# A Nanobody on the Edge Strands of Holo-[acyl-carrier-protein] Synthase

## The surface under the binder

The target is holo-[acyl-carrier-protein] synthase from unclassified Enterobacteriaceae, an enzyme that attaches the phosphopantetheine arm to acyl carrier protein. The binder is a nanobody, numbered straight along its chain rather than by an antibody scheme.

Target sequence: MKIIGIGIDIVEIKRIKKIFYKFKNRFAHKILSINEWNYYIKNNNKHNIYYLAKRFAIKESAVKALHTGFTNGIFFNQFELYSNKNGKPKLKFFNQALNIVNKMQYKNIHISLSDEKKYVCAIVIIEG

Starting nanobody sequence: EVQLQASGGGLVQAGGSLRLSCAASGRTSSIKLMAWFRQAPGKEREFVTAITWIGGVTSYTDSVKGRFTISRDNAKNTVYLEMNSLKPEDTAVYYCATATHASVYPIGSGGRRLYWGQGTQVTVSS

The two are predicted to dock like this:
């Protein structure tokens, strides 16, 4: 079992807040998948910044683990953070991100994230 | 640049416990993540668990969840692996590794790969 890639990201909540104040829902629409957007719109509450920060951090970590960054037709909205039936966080991929991931022929993707008052920390590990 | 010393392996009966340690020295200020991997006889090296240096975010392979716990002591530049309810299939050489960059490749330039320590043998008898 080989490690194909590891991505780590640490995101300052204050940075996400500043971007959100400047671009509001345009920022959210850019980084969220369709399903994440539908949830975001339905649940318009004061914790939207943490929701966005988590998705920003995990998607940054994902493209680092893929060795691509957000290049060559890969965008934030092609990744989706969801929970499976057991409440375990998972990533889903769409479009070009899905094409890249399928070409890797990975066996497992491990993800984890935590948030604090000031920061979100995320990790993505791709096994092949 | 970063050097890792793993210890705490040994022989234990099934159902038993062991605690592994991995101490880092050298340029430890650059550490972003510490991880444990293992290699069973005749198998490829596999991921076991990792912890981020800041935030303490952990990740575990499914086969060890609920039985293994990774923790860190940043002041001592050391990570620990508490292994409980050990099974014969946990028998392997356990390696610690560190990442000093936010994006790490398994093969690549020296600045973007994992740094590996020497392994410590864990043997679980039935």
């Amino acid at each position: 079992m080989k490690i194909i890639g590891i991505g780590i990201d640490i995101v300052e909540i204050k940075r996400i807040k500043k971007i959100f104040y400047k671009f509001k829902n345009r920022f959210a629409h850019k980084i969220l998948s369709i399903n994440e957007w539908n949830y975001y719109i339905k649940n318009n509450n004061k914790h939207n910044i943490y929701y966005l920060a988590k998705r920003f951090a995990i998607k940054e970590s994902a493209v680092k683990a893929l060795h691509t960054g957000f290049t060559n037709g890969i965008f934030f909205n092609q990744f989706e953070l969801y929970s499976n039936k057991n409440g375990k966080p998972k990533l889903k991929f769409f479009n070009q991100a899905l094409n890249i991931v399928n070409k890797m022929q990975y066996k497992n993707i491990h993800i984890s994230l935590s948030d604090e008052k000031k920061y979100v920390c995320a990790i993505v590990i791709i096994e092949g | 640049e970063v050097q890792l010393q793993a210890s705490g392996g040994g022989l234990v009966q099934a159902g038993g416990s062991l605690r592994l340690s991995c101490a880092a020295s050298g340029r430890t200020s650059s550490i972003k993540l510490m991880a444990w991997f293992r290699q069973a006889p005749g198998k490829e090296r596999e991921f076991v668990t990792a912890i981020t240096w800041i935030g303490g975010v952990t990740s575990y392979t499914d086969s060890v969840k609920g039985r293994f716990t990774i923790s860190r002591d940043n002041a001592k530049n050391t990570v620990y692996l508490e292994m409980n309810s050990l099974k014969p299939e946990d028998t392997a050489v356990y390696y610690c590794a560190t990442a000093t960059h936010a994006s790490v490749y398994p093969i690549g330039s020296g600045g973007r790969r994992l740094y590996w320590g020497q392994g410590t043998q864990v043997t679980v008898s039935s």

The nanobody covers a largely greasy face of the target. One strand supplies Ile4, Ile6, Ile8 and Ile10; neighboring strands add Ser112, Leu113, Ser114, Cys121, Ile123 and Ile125. Polar and charged groups sit among them, notably Lys64, His67 and Glu116, and the chain begins nearby at Met1. In the starting design, CDR3 runs beside Ile4 to Ile8, CDR2 lies over Ile10 and Ser112 to Ser114, and CDR1 contributes Leu33. Structures and binding outcomes alike are computed, the outcomes by a model scoring predicted interfaces; nothing here is measured.

Each round changes the baseline, meaning the best design so far.

## CDR3 beside Ile6, Ile8 and Lys64

Q: The mutations are lysine 32 to valine, alanine 102 to isoleucine and valine 104 to glycine. In the binder, Lys32 only brushes the target's Ile8. Ala102 pairs backbone to backbone with Ile8 and rests on Lys64, while Val104 pairs the same way with Ile6. Is this variant predicted to improve on the baseline?

A: No, it is a predicted step backward, and the baseline stays. The model settles on no reliable placement, so new contacts cannot be read. One possible reason is that isoleucine is bulky for alanine's place while glycine gives up a side chain, but the three changes are not separated.

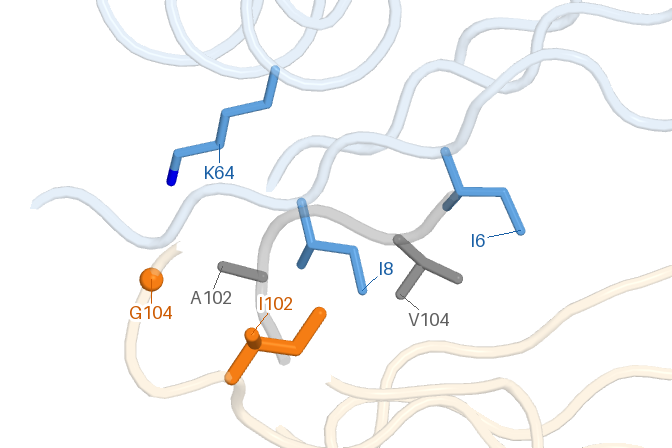
Alanine 102 to isoleucine and valine 104 to glycine near the target's Ile6, Ile8 and Lys64, with the variant laid onto the earlier design's pose; old side chains are gray, new ones orange and target residues blue. In every panel, a dashed line is a polar contact in that particular model; the description keeps to bonds found in a majority of the models.

Q: The mutations are tyrosine 105 to lysine, proline 106 to valine and isoleucine 107 to glycine. Tyr105 lies against the target's His67, Pro106 against Ile4, and Ile107 has no steady contact. Does the variant outperform the baseline in predicted binding?

A: Yes, it is predicted to outperform, and it becomes the baseline. Lys105 keeps the His67 contact. Val106 touches Ile3 as well as Ile4 and adds a backbone-to-backbone hydrogen bond with Ile4; Gly107 still touches nothing steadily. The pose shifts, and Ala102 now rests on Ile8. The extra contacts at 106 may help, though the gain belongs to the group.

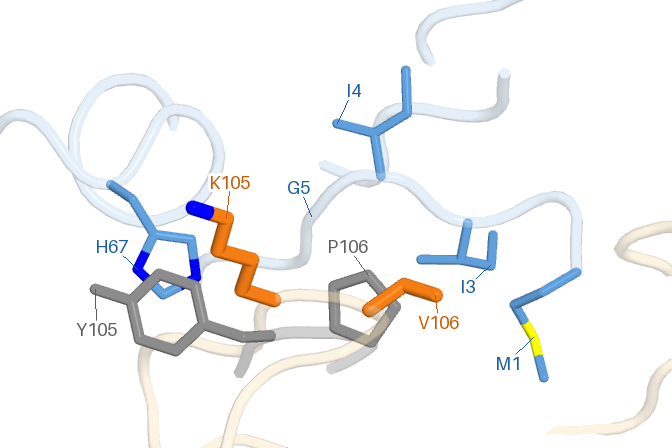
Proline 106 to valine and tyrosine 105 to lysine, with the target's Met1, Ile3, Ile4, Gly5 and His67.

Q: The mutations are alanine 102 to glycine, serine 103 to alanine and leucine 114 to arginine. Ala102 pairs with and rests on the target's Ile8. Ser103 uses its side chain to hydrogen-bond the backbone of Lys64, and Leu114 sits against Ile6. Is there any predicted binding benefit?

A: None; the set is a large predicted liability, and the baseline stays. The variant has no dependable pose. Alanine cannot make serine's side-chain hydrogen bond, and arginine would bring charge to a greasy neighbor, so either could contribute.

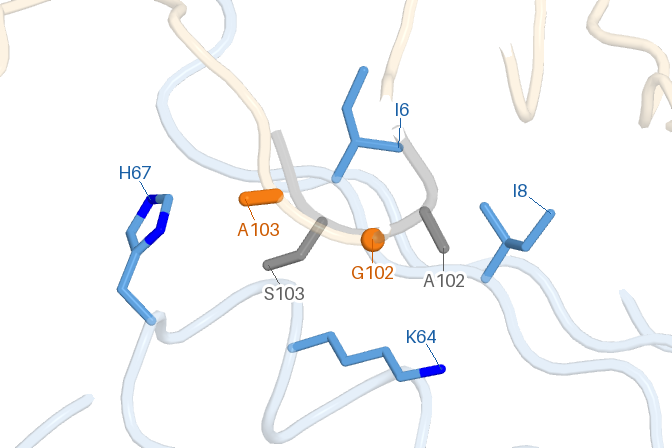
Alanine 102 to glycine and serine 103 to alanine, with the target's Ile6, Ile8, Lys64 and His67.

## CDR1 against Ile8 and Ile123

Q: A single mutation, leucine 33 to arginine, alters a CDR1 residue that nestles against the target's Ile8 and Ile123. Is the variant predicted to bind worse than the baseline?

A: Yes, far worse, so the baseline stays. No trustworthy placement emerges for the arginine. The likely reason is plain: a charged side chain is a poor substitute for leucine between two isoleucines.

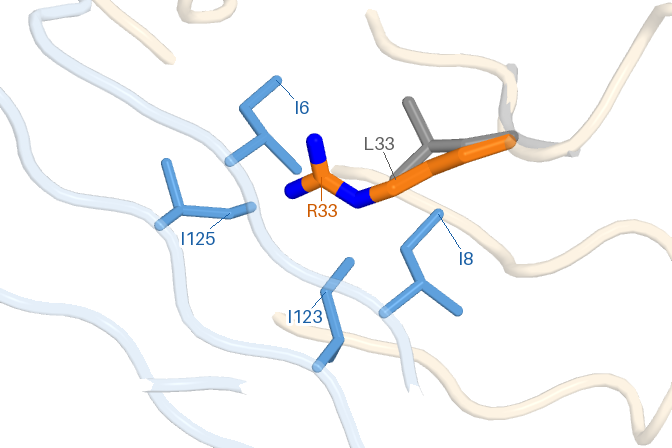
Leucine 33 to arginine near the target's Ile6, Ile8, Ile123 and Ile125, with the variant laid onto the earlier design's pose.

Q: The mutations are leucine 33 to tryptophan, serine 103 to alanine and leucine 114 to phenylalanine. Leu33 still contacts the target's Ile8 and Ile123, Ser103 bonds to the Lys64 backbone, and Leu114 meets Ile6. Is this a predicted improvement on the baseline?

A: No, it is a large predicted step backward, and the baseline stays. The pose is again unreliable. Both new rings are greasy, so polarity cannot be their fault; their size may be, alongside the loss of serine's hydrogen bond.

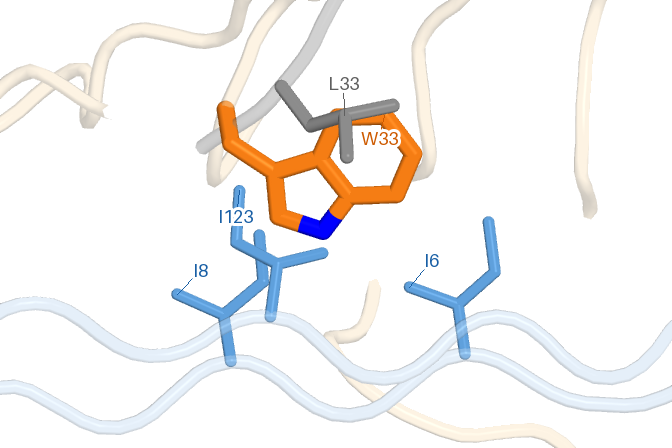
Leucine 33 to tryptophan, with the target's Ile6, Ile8 and Ile123.

## CDR2 over Ile10, Glu116 and Cys121

Q: The only mutation is glycine 55 to phenylalanine. Gly55, in CDR2, has no side chain and merely grazes the target's Ser114, Glu116 and Cys121. Does the variant outperform the baseline in predicted binding?

A: Yes, by a wide predicted margin, and it becomes the baseline. Phe55 lies against Ile10, Glu116, Tyr119 and Cys121. Thr52 gains contact with Cys121, while Ile54 gives up Ile10. A large hydrophobic side chain probably fills space that glycine leaves empty.

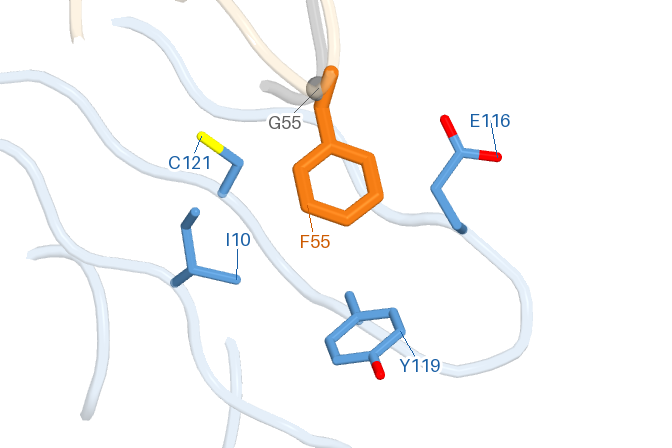
Glycine 55 to phenylalanine, with the target's Ile10, Glu116, Tyr119 and Cys121.

## CDR3 from Ile6 to His67

Q: Leucine 114 to tryptophan is the sole mutation. Leu114, at the far end of CDR3, sits against the target's Ile6. Is there any predicted binding benefit?

A: None; it is a large predicted liability, and the baseline stays. The model offers no firm pose. Tryptophan remains hydrophobic, so its greater bulk is the likelier problem.

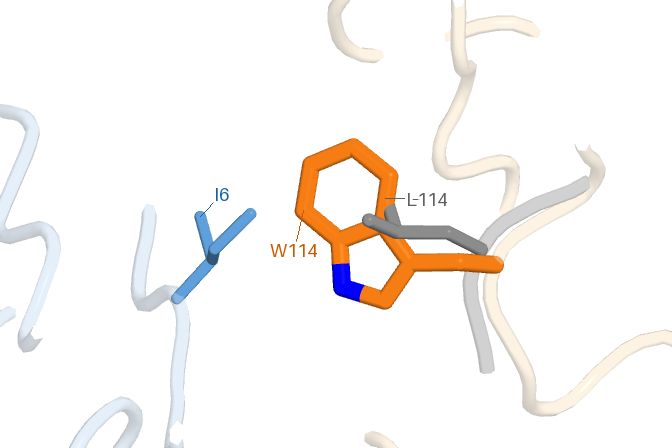
Leucine 114 to tryptophan beside the target's Ile6, with the variant laid onto the earlier design's pose.

Q: Lysine 105 to arginine is tried alone. Lys105 rests on the target's His67 and makes a hydrogen bond to it through its own backbone. Is the variant predicted to bind worse than the baseline?

A: No, the two are predicted to be about equivalent, and the baseline stays. Arg105 keeps the His67 contact, although the backbone hydrogen bond is no longer seen. Both side chains are long and positively charged, which may be why the swap matters little.

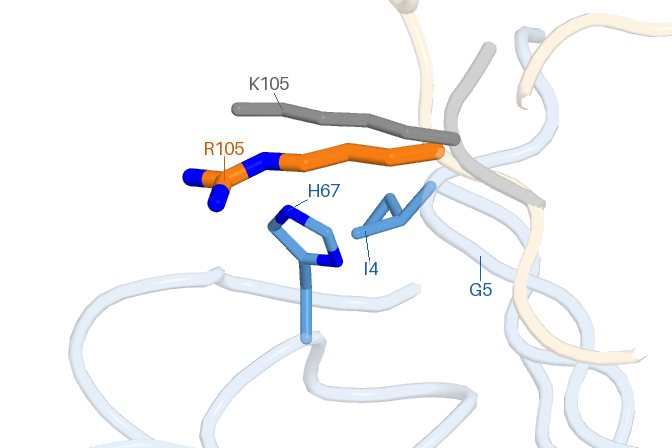
Lysine 105 to arginine, with the target's Ile4, Gly5 and His67.

## CDR2 from Tyr119 to Met1

Q: The mutations are phenylalanine 55 to isoleucine, serine 59 to phenylalanine and glycine 108 to aspartate. Phe55 covers the target's Ile10, Glu116, Tyr119 and Cys121. Ser59 hovers near His110, Ile111 and Ser112, and Gly108 has no steady contact. Is this a predicted improvement on the baseline?

A: Yes, it is, and the variant becomes the baseline. Ile55 retains all four partners, and Phe59 reaches Met1, His110 and Ile125. The binder's Glu46 side chain now bonds to the Met1 backbone, and Phe47 both pairs with and rests on Met1. In exchange, Leu33 loses Ile123 and Glu44 loses Met1. Asp108 remains without steady contact. Phe59's added hydrophobic surface is a plausible source of the gain, but the changes came together.

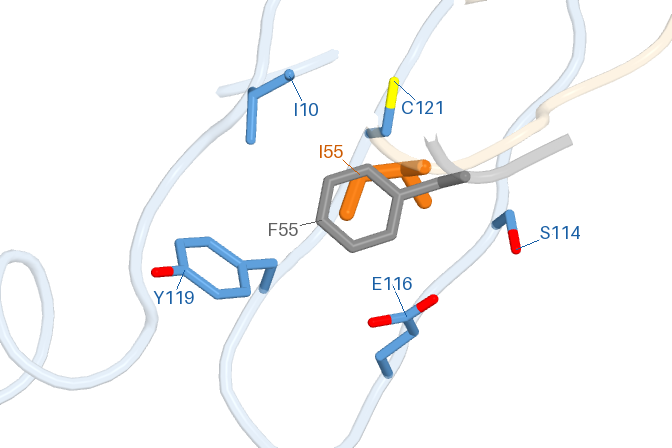
Phenylalanine 55 to isoleucine, with the target's Ile10, Ser114, Glu116, Tyr119 and Cys121.

Q: The mutations are threonine 52 to aspartate, phenylalanine 59 to valine and lysine 105 to aspartate. Thr52 touches the target's Ile8, Cys121 and Ile123; Phe59 touches Met1, His110 and Ile125; Lys105 touches His67. Does the variant outperform the baseline in predicted binding?

A: No, it is predicted to underperform badly, and the baseline stays. Asp52 keeps only Cys121. Val59 keeps His110 but trades Met1 and Ile125 for Ser112 and Ile123, while Asp105 still meets His67. Glu46 and Phe47 lose Met1, despite a new Glu44 bond to its backbone and fresh contacts from Leu33 to Ile123 and Phe47 to His110. A negative charge at 52, beside greasy residues, is one likely cost among three changes.

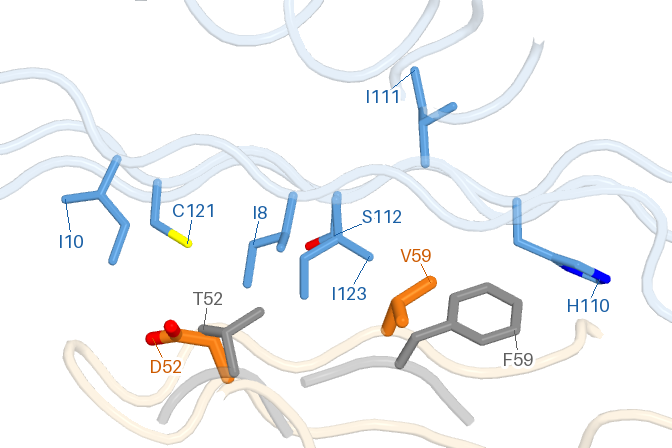
Phenylalanine 59 to valine and threonine 52 to aspartate, with the target's Ile8, Ile10, His110, Ile111, Ser112, Cys121 and Ile123.

Q: The mutations are phenylalanine 59 to serine, alanine 102 to serine and lysine 105 to tyrosine. Phe59 covers the target's Met1, His110 and Ile125, Ala102 pairs with Ile8 and also rests on it and Lys64, and Lys105 contacts His67. Is there any predicted binding benefit?

A: None; it is a predicted liability, and the baseline stays. Ser59 makes only marginal contact. Ser102 preserves the Ile8 pairing and gains a hydrogen bond to Lys64, and Tyr105 still meets His67. Leu33 regains Ile123 and Phe47 finds His110 and Glu127, but Glu46 and Phe47 lose Met1. The small, polar Ser59 probably costs hydrophobic cover, though it is not tested alone.

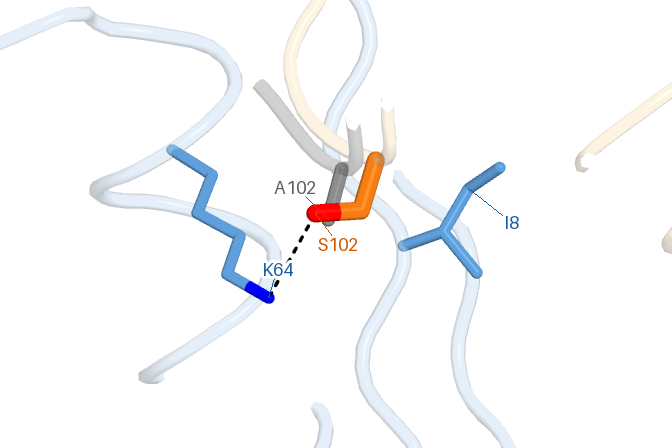
Alanine 102 to serine, with the target's Ile8 and Lys64.

Q: The mutations are lysine 32 to arginine, leucine 33 to isoleucine and phenylalanine 59 to asparagine. Lys32 just grazes the target's Ile8, Leu33 rests on that same residue, and Phe59 covers Met1, His110 and Ile125. Is the variant predicted to bind worse than the baseline?

A: Yes, far worse, and the baseline stays. No reliable pose is available. Polar asparagine is a weak replacement for phenylalanine's greasy surface, which may explain part of the loss; the shares of the other two are unknown.

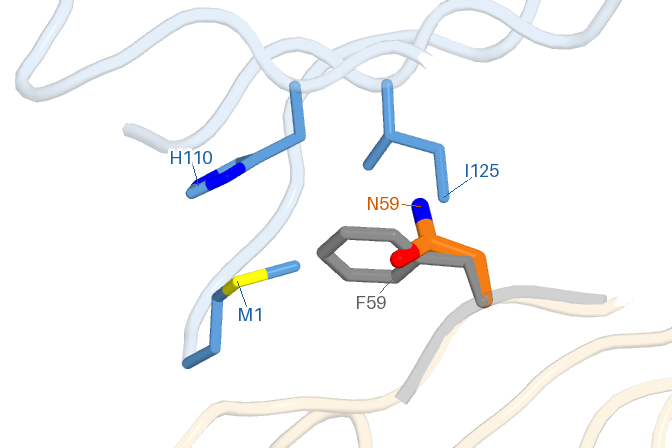
Phenylalanine 59 to asparagine near the target's Met1, His110 and Ile125, with the variant laid onto the earlier design's pose.

## Val104 and its CDR3 neighbors

Q: The mutations are phenylalanine 59 to serine, valine 104 to leucine and lysine 105 to tyrosine. Phe59 and Lys105 have the contacts just described. Val104 pairs with and rests on the target's Ile6, and its backbone hydrogen-bonds to His67. Is this a predicted improvement on the baseline?

A: No, it is a large predicted step backward, and the baseline stays. The placement is too uncertain to read. Serine 59 and tyrosine 105 also appear together in a milder loss above, so the larger leucine at 104 may add harm, but that comparison also differs at 102.

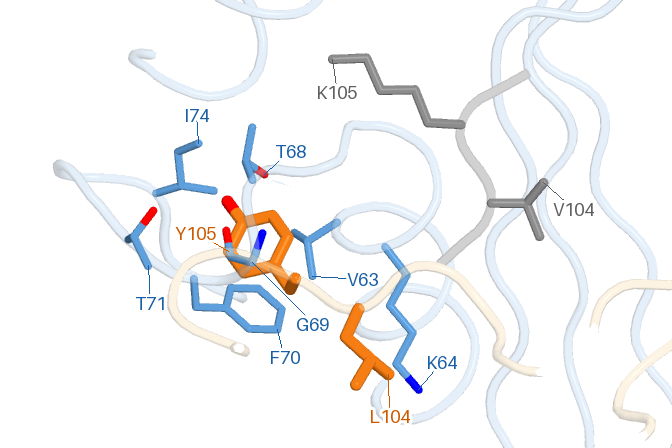
Valine 104 to leucine and lysine 105 to tyrosine near the target's Val63, Lys64, Thr68, Gly69, Phe70, Thr71 and Ile74, with the variant laid onto the earlier design's pose.

Q: The mutations are leucine 33 to phenylalanine, valine 104 to tyrosine and arginine 112 to isoleucine. Leu33 rests on the target's Ile8, Val104 holds Ile6 and His67, and Arg112 only skims His67. Does the variant outperform the baseline in predicted binding?

A: No, it is predicted to underperform by a wide margin, and the baseline stays. The model finds no firm pose. Two side chains with established contacts become much larger, so crowding is a reasonable suspicion, not a demonstrated cause.

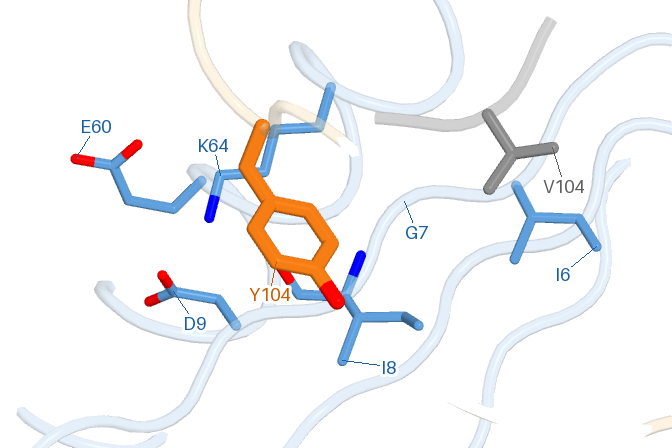
Valine 104 to tyrosine near the target's Ile6, Gly7, Ile8, Asp9, Glu60 and Lys64, with the variant laid onto the earlier design's pose.

## CDR2 on Ser112 to Ser114

Q: Valine 57 to leucine is the only mutation. Val57 sits against the target's Ser112, Leu113, Ser114 and Cys121. Is there any predicted binding benefit?

A: None; it is a large predicted liability, and the baseline stays. Leu57 touches Ser114, Glu116 and Cys121, and the pose shifts. Glu46 and Phe47 lose Met1, while Glu44 touches it, Thr52 reaches Ile10 and Thr58's backbone bonds to Ser114. Leucine's slightly larger side chain may not fit the original arrangement.

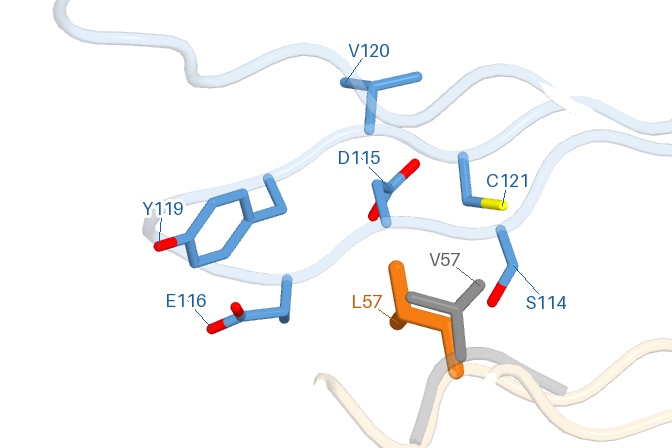
Valine 57 to leucine, with the target's Ser114, Asp115, Glu116, Tyr119, Val120 and Cys121 and the old binder laid onto the new pose.

## CDR3 and CDR2 along the strand edges

Q: The mutations are valine 104 to threonine, lysine 105 to arginine and valine 106 to isoleucine. Val104 holds the target's Ile6 and His67, Lys105 rests on His67, and Val106 touches Ile3 and Ile4 while pairing with Ile4. Is the variant predicted to bind worse than the baseline?

A: Yes, far worse, and the baseline stays. Its pose cannot be trusted. Arginine 105 alone is neutral in an earlier baseline, so suspicion leans toward 104, where threonine is more polar than valine, or 106, where isoleucine is larger; the round cannot separate them.

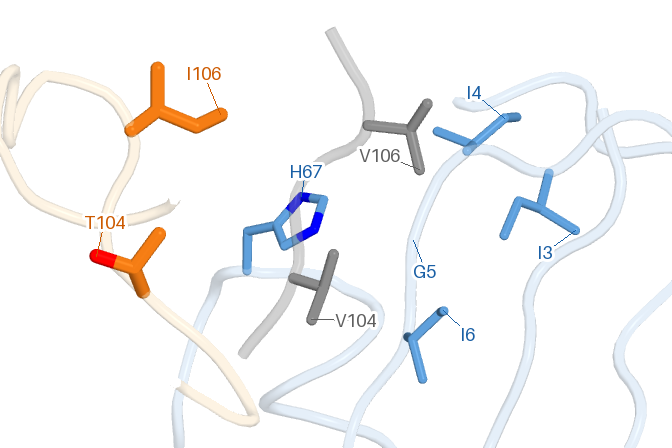
Valine 104 to threonine and valine 106 to isoleucine near the target's Ile3, Ile4, Gly5, Ile6 and His67, with the variant laid onto the earlier design's pose.

Q: The mutations are isoleucine 54 to valine, threonine 58 to asparagine and serine 103 to asparagine. Ile54 rests on the target's Ile10, Thr58's backbone bonds to Ser112, and Ser103 touches Lys64 while its side chain bonds to that residue's backbone. Is this a predicted improvement on the baseline?

A: No, it is a large predicted step backward, and the baseline stays. Val54 and Asn58 keep their listed contacts. Asn103 still touches Lys64 but loses the hydrogen bond, a likely contributor; the contacts alone do not fully explain so large a drop.

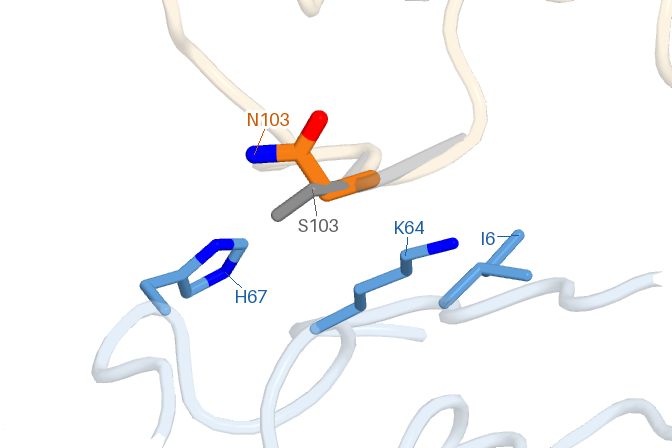
Serine 103 to asparagine, with the target's Ile6, Lys64 and His67.

## The whole interface

The best design is the one that introduces isoleucine 55, phenylalanine 59 and aspartate 108, on top of lysine 105, valine 106 and glycine 107. It is predicted to bind far better than the starting design.

Final nanobody sequence: EVQLQASGGGLVQAGGSLRLSCAASGRTSSIKLMAWFRQAPGKEREFVTAITWIIGVTFYTDSVKGRFTISRDNAKNTVYLEMNSLKPEDTAVYYCATATHASVKVGDSGGRRLYWGQGTQVTVSS

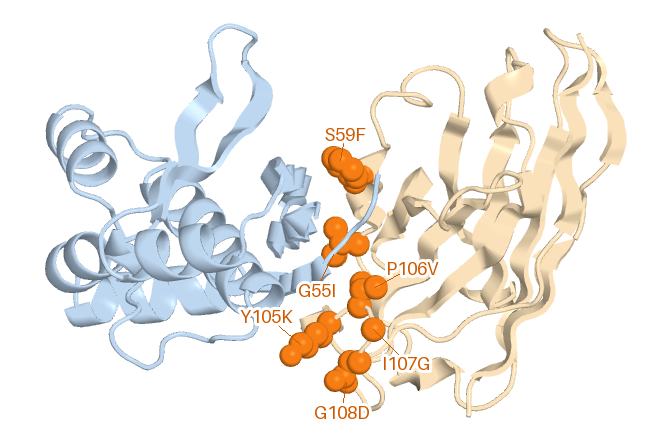
The whole final complex, with the target pale blue, the binder pale orange and the side chains that differ from the start shown as orange spheres.

What does this target want from a binder? The predictions favor hydrophobic side chains of well-chosen size. The clearest evidence is at position 55, where phenylalanine alone brings a large gain over glycine by covering Ile10, Glu116, Tyr119 and Cys121; isoleucine keeps those contacts within a further improved design. Phenylalanine 59 fits the same picture beside Met1, His110 and Ile125. Valine, serine and asparagine there all appear in losing sets, though never alone.

Other positions look less forgiving. Leucine 33 should stay near Ile8: arginine alone is heavily penalized, and tryptophan, isoleucine and phenylalanine occur only in losing groups. Leucine 114 suits Ile6, with tryptophan alone costly and arginine and phenylalanine losing in company. Valine 57 suits Ser112 to Ser114, since even leucine alone is costly.

Along CDR3, the predictions favor keeping alanine 102, serine 103 and valine 104, which together engage Ile6, Ile8, Lys64 and His67. Every replacement tried there sits in a losing set, so the individual costs remain uncertain. Valine 106 is a sensible partner for Ile3 and Ile4, again on grouped evidence. Position 105 is more tolerant: lysine and arginine perform alike beside His67.

The main things to avoid are charge facing the isoleucines and added bulk where leucine or valine already fits. Filling an empty spot is favored; enlarging an occupied one usually is not.